Designing a minibinder against a Burkholderia DUF3304 protein

The site on this DUF3304 domain-containing protein from Burkholderia poses a mixed chemical problem. It offers a strand edge with available backbone hydrogen bonds, glycines with no side chain to grip, and exposed aromatic rings flanked by positive charges. A binder must accommodate all of these at once. The structures and outcomes here are computed, with no affinity measurements behind them.

Target sequence: MKFRAGMHVVALVGLGVLAACSKHGVDVSAEPHNVCVTGYNEYGRKLHEFWLDNEHKSGCFGNPSAREDGEAFGGGGGFACGCKVTPGQKVKLFWEFAQPLDDIQRGIQPERKTIDVTIPQPESPTSRYLRVYFRKNGTAELQWVDDMNAPELKPTQEK

Starting binder, 90 residues: GIEVEVRFDRVFKNNEELIEAVKEAFEKFVEENGFDEELEEIFQNQIDAIRDSSDDEEIEEVTVIFRLADDDDDDEVDYVALNFKRRRRR

Folding the sequences together gives this model.
Amino acid sequence: MKFRAGMHVVALVGLGVLAACSKHGVDVSAEPHNVCVTGYNEYGRKLHEFWLDNEHKSGCFGNPSAREDGEAFGGGGGFACGCKVTPGQKVKLFWEFAQPLDDIQRGIQPERKTIDVTIPQPESPTSRYLRVYFRKNGTAELQWVDDMNAPELKPTQEK
Amino acid sequence: GIEVEVRFDRVFKNNEELIEAVKEAFEKFVEENGFDEELEEIFQNQIDAIRDSSDDEEIEEVTVIFRLADDDDDDEVDYVALNFKRRRRR
């Protein structure tokens, strides 16, 4: 169909956007990699959704279940493939907690969090899975690994 | 771009049953919207991810989303997203 390319005289108006811009590629040395992304959740509340970037247009999102008693993390309510990431890329990570139906019906806004994260280096040049761990202290850790069964992060230790 | 959501109102016993159903849905998507090489590669990655994931629980409440981006939209990308719930049996 089309990418409003004409309206994005970005190459002229804009900046050579850092990291070299759009797919029209000022610098293709840092080509994005396609990964499948999934989340692991230390909260006792389901994440209705997490996503990377300011919009839901990337393929980088997920819906991890709540952690249950006896588990280190609630796990994988799905995976999204088509997530394009570059090692060292700085992005925003957003997540929204699931709400009870009553709250939704009353129009109460969901609780959302945002932090800045850096896309890690992949375990190998062909690693294709990005695991996002949400810790109950409000931080997140990202792993870029070769397979879905890679070792999980250790849970928050009790002292 | 084109975005299609397919919901499955069934319980899948294992990953291979899910894969078979998702493949059928993708074949229909391609028939209706045309072949795209990038989306096909992404779809195969999704199938591999399902196959590589834990397979010791039934799978329910499955939704798959196929997104074919417009060629000219810098802000859109192709993707395939799978959402589901796993259920431990007693």

In the starting model, the binder's fourth strand pairs with the target's backbone at Phe79 and Cys81. Its second helix lies alongside, forming salt bridges from Glu38 to target Lys84 and from Asp48 to target Arg128. Every swap is in the binder and is made on the running best, initially this starting design.

1. Ala81→His + Phe84→Tyr. Ala81, on the fourth strand, rests against target Phe61 and Ala80; Phe84, in the following loop, covers target Gly77, Gly78 and Phe79. The prediction is essentially unchanged, so the starting design stays. Both new residues preserve the old contacts, and His81 adds a hydrogen bond to target Asn63 without evident benefit.

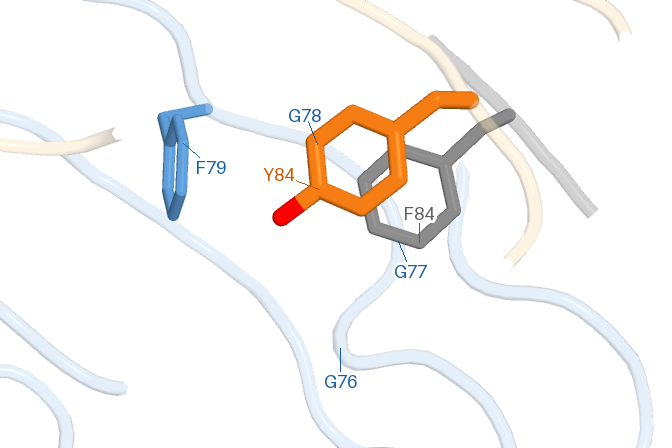
Phe84→Tyr beside target Gly76 to Phe79, with the old side chain gray, the new one orange and target residues blue. Throughout, dashed lines are the polar contacts of just the one model drawn; the text goes by what most predictions agree on, which may be fewer bonds.

2. Ala81→Phe + Leu82→Val. Ala81 touches target Phe61 and Ala80, while Leu82 pairs through its backbone with target Phe79. This design comes out ahead in the prediction and becomes the running best. Phe81 keeps both contacts and also reaches target Phe79, plausibly covering nonpolar surface that a methyl group leaves open. Val82 retains the pairing, and valine generally suits strands, so either swap could contribute.

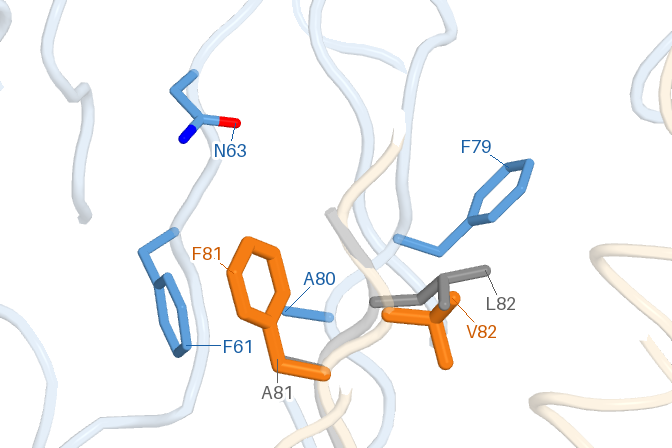
Ala81→Phe + Leu82→Val with target Phe61, Asn63, Phe79 and Ala80.

3. Tyr79→Asp + Arg86→Trp. Tyr79, on the fourth strand, lies against target Gly59 and Phe61; Arg86, on the fifth, has no lasting target contact. The calculation strongly disfavors the pair. Asp79 meets target Gly82 instead, Trp86 touches target Gly76 and Gly77, and binder Val77 loses target Lys57 and Ser58. Replacing a ring with a short, charged group probably sacrifices useful packing, though Trp86 may share responsibility.

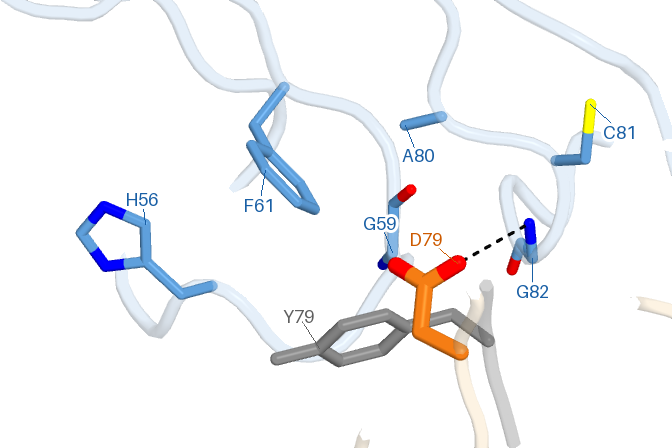
Tyr79→Asp with target residues including Gly59, Phe61 and Gly82.

4. Asp71→Asn + Phe81→Leu. Asp71, in a loop, only grazes target Arg4, whereas Phe81 contacts target Phe61, Phe79 and Ala80. The change is expected to hurt and is dropped. Asn71 has no steady partner, and Leu81 no longer reaches target Phe79. That lost packing seems the likelier cause, and a new hydrogen bond from binder Asn83 to target Asn63 does not rescue the design.

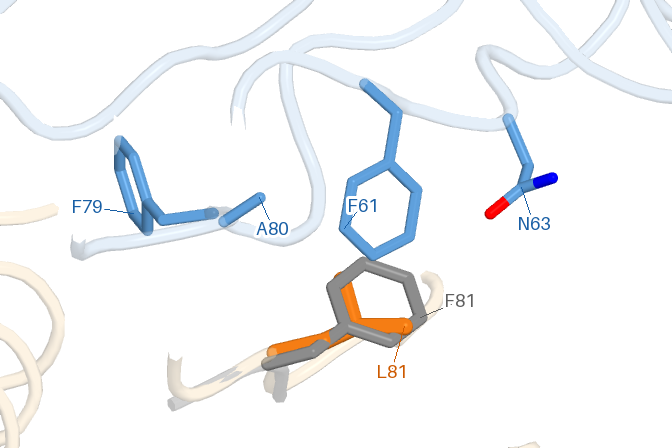
Phe81→Leu with target Phe61, Asn63, Phe79 and Ala80.

5. Ser54→Leu + Asp71→Glu. These loop residues merely brush target Asn149 and Arg4, respectively. The design is level by the score, and the running best stands. Leu54 remains marginal and Glu71 finds no stable contact, suggesting that neither side chain matters much here.

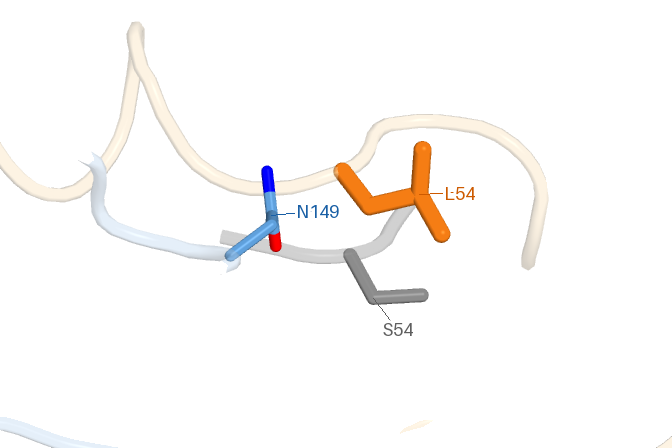
Ser54→Leu near target Asn149.

6. Phe35→Tyr + Val82→Tyr. Phe35 sits in a loop with no persistent target contact; Val82 pairs with the backbone of target Phe79. The result is inferior by the score and is set aside. Tyr35 stays unengaged, while Tyr82 keeps the pairing and packs against target Phe79. However, binder Gln46, Val77 and Phe84 all lose hydrogen bonds to the target's backbone, so the bulky ring may crowd its surroundings.

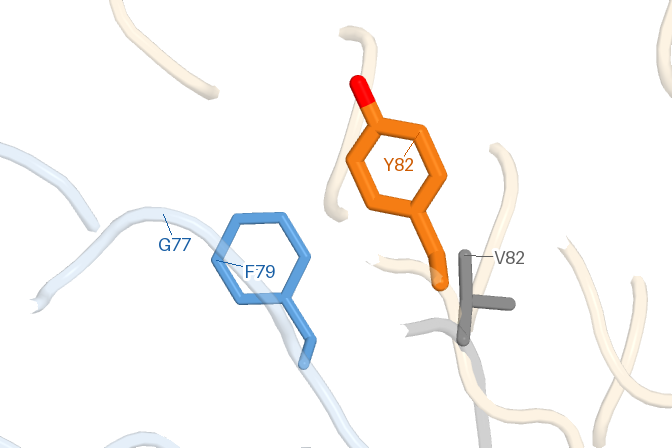
Val82→Tyr with target Gly77 and Phe79.

7. Val80→Glu + Phe81→Ile. Val80 pairs with the backbone of target Cys81, and Phe81 spans target Phe61, Phe79 and Ala80. The design comes out behind in the prediction and is not kept. Glu80 holds the pairing, but Ile81, like leucine, misses target Phe79. That gap could explain the result, as could glutamate's weaker preference for strands.

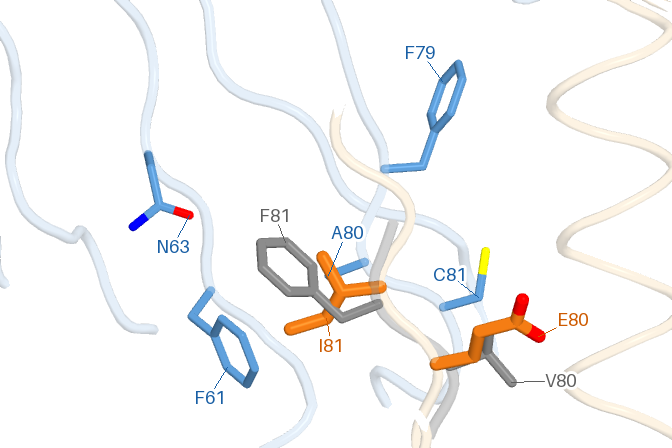
Val80→Glu + Phe81→Ile with target Phe61, Asn63, Phe79, Ala80 and Cys81.

8. Val80→Glu + Arg86→His. Val80 supplies backbone pairing with target Cys81; Arg86 has no regular partner on the target. The calculation disfavors this design, leaving the running best in place. Glu80 now loses the pairing, and His86 replaces binder Phe84 in bonding to the backbone of target Gly77. Both designs containing Glu80 fall behind, which suggests a poor fit for that charge, although neither tests it alone.

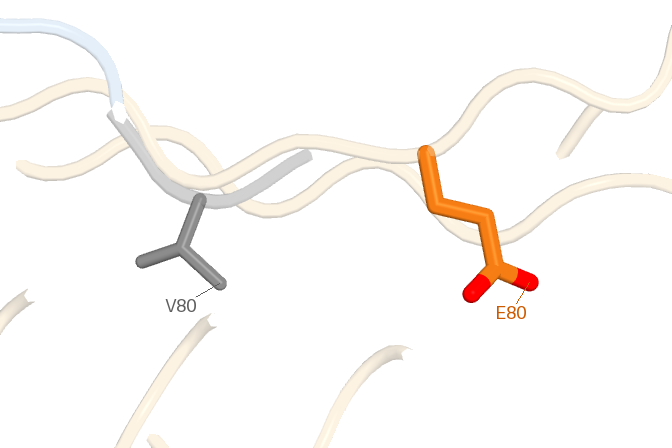
Val80→Glu, with the old binder laid onto the new pose and no target residue close enough to draw.

9. Asn45→Asp + Gln46→Ala. On the second helix, Asn45 only skims target Asn34, Cys36, Cys81 and Arg128. Gln46 touches target Cys81 and hydrogen-bonds to the backbone of target Phe79. The pair is expected to help and joins the running best. Asp45 forms a salt bridge with target Arg128, both new residues contact target Cys81, and binder Val82 now packs against target Phe79. The added charge pairing and a compact, helix-friendly alanine may together outweigh glutamine's lost hydrogen bond.

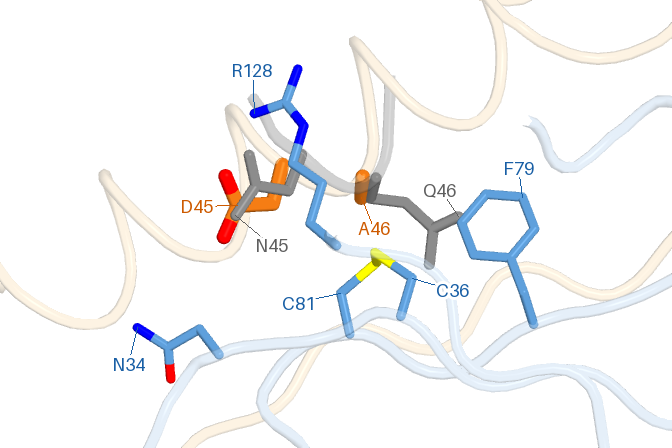
Asn45→Asp + Gln46→Ala with target Asn34, Cys36, Phe79, Cys81 and Arg128.

10. Val77→Ala + Phe84→Tyr. Val77, in the loop before the fourth strand, touches target Lys57 and Ser58; Phe84 lies over target Gly77 and Phe79. The calculation has no real preference, so neither swap is kept. The binder shifts, Ala77 retains only target Ser58, and Tyr84 adds a backbone hydrogen bond to target Gly77. These small changes may cancel or simply matter little.

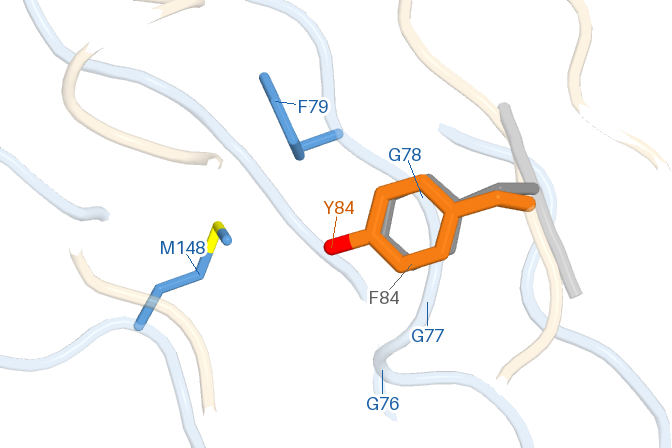
Phe84→Tyr with target Gly76 to Phe79 and Met148.

11. Asp45→Ile + Phe81→Met. Asp45 contacts target Cys81 and pairs with target Arg128, while Phe81 covers target Phe61, Phe79 and Ala80. This design falls far behind in the prediction and is discarded. Ile45 cannot form the salt bridge, and Met81 misses target Phe79. The pose moves, and packing against target Lys57, Arg128 and Tyr129 is lost. Weakening the helix and strand contacts together probably accounts for the large drop.

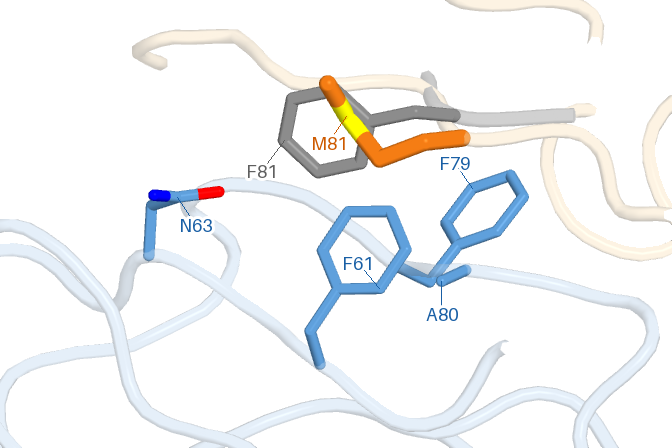
Phe81→Met with target Phe61, Asn63, Phe79 and Ala80.

12. Asp78→Asn + Phe84→Tyr. Asp78, in a loop, scarcely meets target Gly82; Phe84 rests on target Gly77 and Phe79. The predicted outcome is a tie, and the running best holds. The pose shifts, but Asn78 remains peripheral, and Tyr84 again keeps the packing and bonds to target Gly77 through its backbone. The extra hydroxyl appears to offer little.

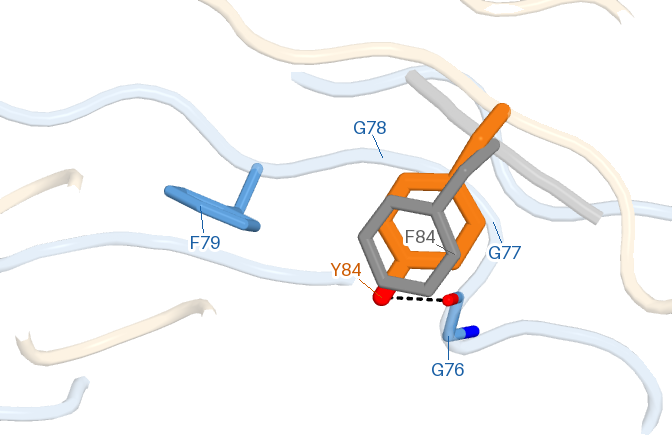
Phe84→Tyr beside target Gly76 to Phe79.

13. Ala46→Tyr + Tyr79→His. Ala46 sits against target Cys81, and Tyr79 against target Gly59 and Phe61. The design is markedly inferior by the score and goes no further. Tyr46 touches target Phe79, Ala80 and Cys81, but the binder moves, and its Glu38 and Ile42 lose their target contacts. His79 hydrogen-bonds to target Gly59 yet gives up target Phe61. The large residue may push the helix aside while the smaller ring weakens the strand's packing.

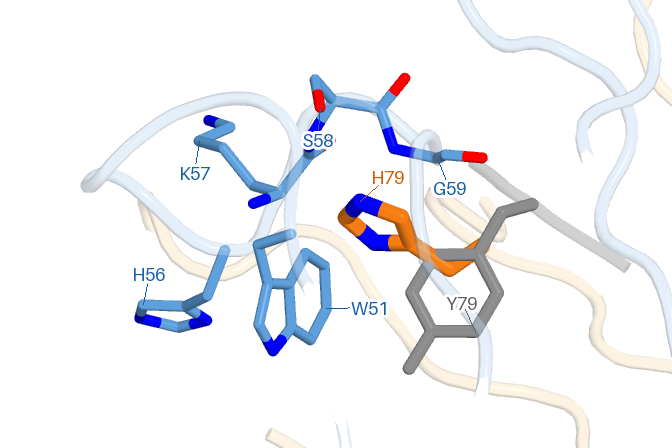
Tyr79→His near target His56 to Gly59, with the old binder laid onto the new pose.

14. Ser53→Lys + Val77→Leu. Ser53, just past the second helix, grazes target Asn149; Val77 contacts target Lys57 and Ser58. Little difference is expected, and the swaps are left out. In a shifted pose, Lys53 reaches target Gly76, Gly77 and Phe79, while Leu77 bonds to the backbone of target Lys57 and touches target Ser58 and Lys84. Binder Phe84 loses target Phe79, perhaps offsetting these gains.

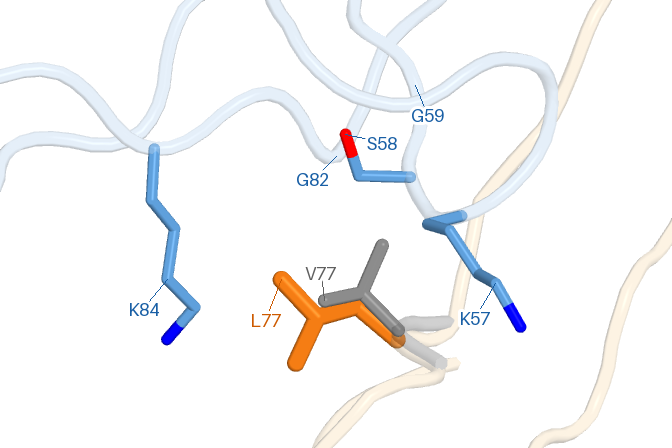
Val77→Leu with target Lys57, Ser58, Gly59, Gly82 and Lys84.

15. Asp52→Phe + Phe84→Leu. Asp52, on the second helix, hydrogen-bonds to target Tyr129 and Asn149; Phe84 covers target Gly77 and Phe79. The design is about even by the score and is not adopted. Phe52 only brushes target Arg128 and Tyr129, and Leu84 trades its packing for a backbone bond to target Gly77. The contacts do not explain why these losses cost so little.

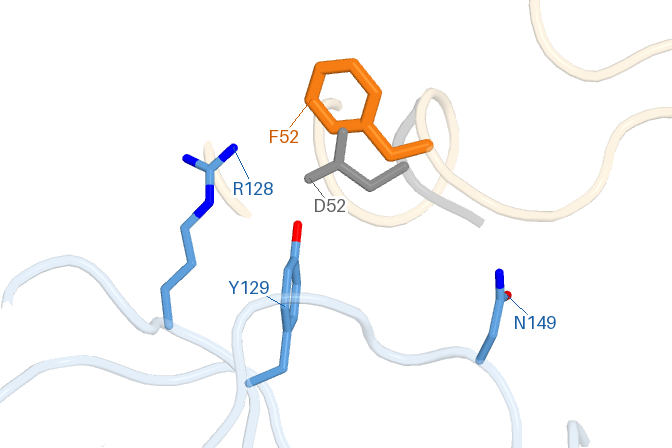
Asp52→Phe with target Arg128, Tyr129 and Asn149.

16. Ser53→Thr + Ser54→Ala. In this loop, Ser53 lightly touches target Asn149, and Ser54 makes a backbone hydrogen bond with it. The prediction hardly moves, so the running best remains. Thr53 stays marginal and Ala54 keeps the bond, consistent with an interaction that needs no serine hydroxyl.

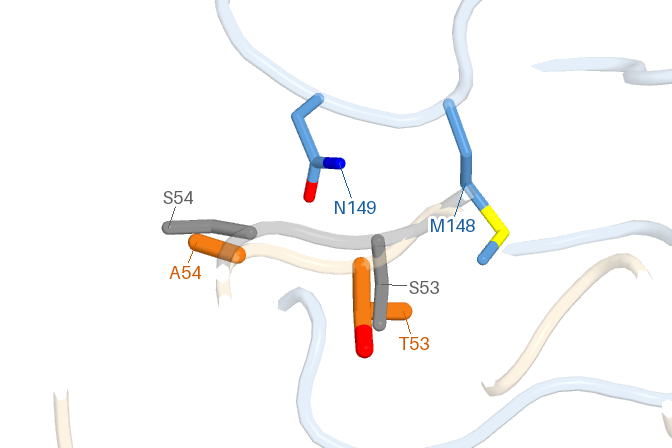
Ser53→Thr + Ser54→Ala with target Met148 and Asn149.

The best overall is design 9, carrying Asn45→Asp + Gln46→Ala + Ala81→Phe + Leu82→Val. It comes out ahead of the start, with a confidently predicted interface.

Final sequence: GIEVEVRFDRVFKNNEELIEAVKEAFEKFVEENGFDEELEEIFQDAIDAIRDSSDDEEIEEVTVIFRLADDDDDDEVDYVFVNFKRRRRR

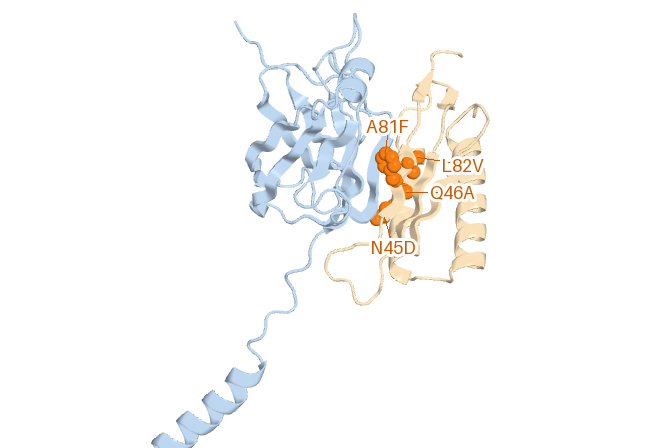
The final complex, with the target pale blue, the binder pale orange and side chains that differ from the start as orange spheres.

The predictions favor a binder that pairs a strand with the target's backbone at Phe79 and Cys81, using valines at binder positions 80 and 82. Aromatic residues cover the neighboring surface: binder Tyr79 meets target Gly59 and Phe61, and binder Phe81 reaches both target Phe61 and Phe79. On the helix, binder Asp45 and Asp48 complement target Arg128, binder Glu38 pairs with target Lys84, and binder Ile42 and the small Ala46 fit against target Cys81. Binder positions 52 to 54, 71, 77, 78 and 84 appear tolerant of the swaps tried.

Because swaps come in pairs, individual effects remain inferences. With that caution, the calculations argue against tyrosine at binder position 46 or 82, glutamate at 80, aspartate or histidine at 79, nonaromatic replacements for Phe81, and loss of the charge at 45.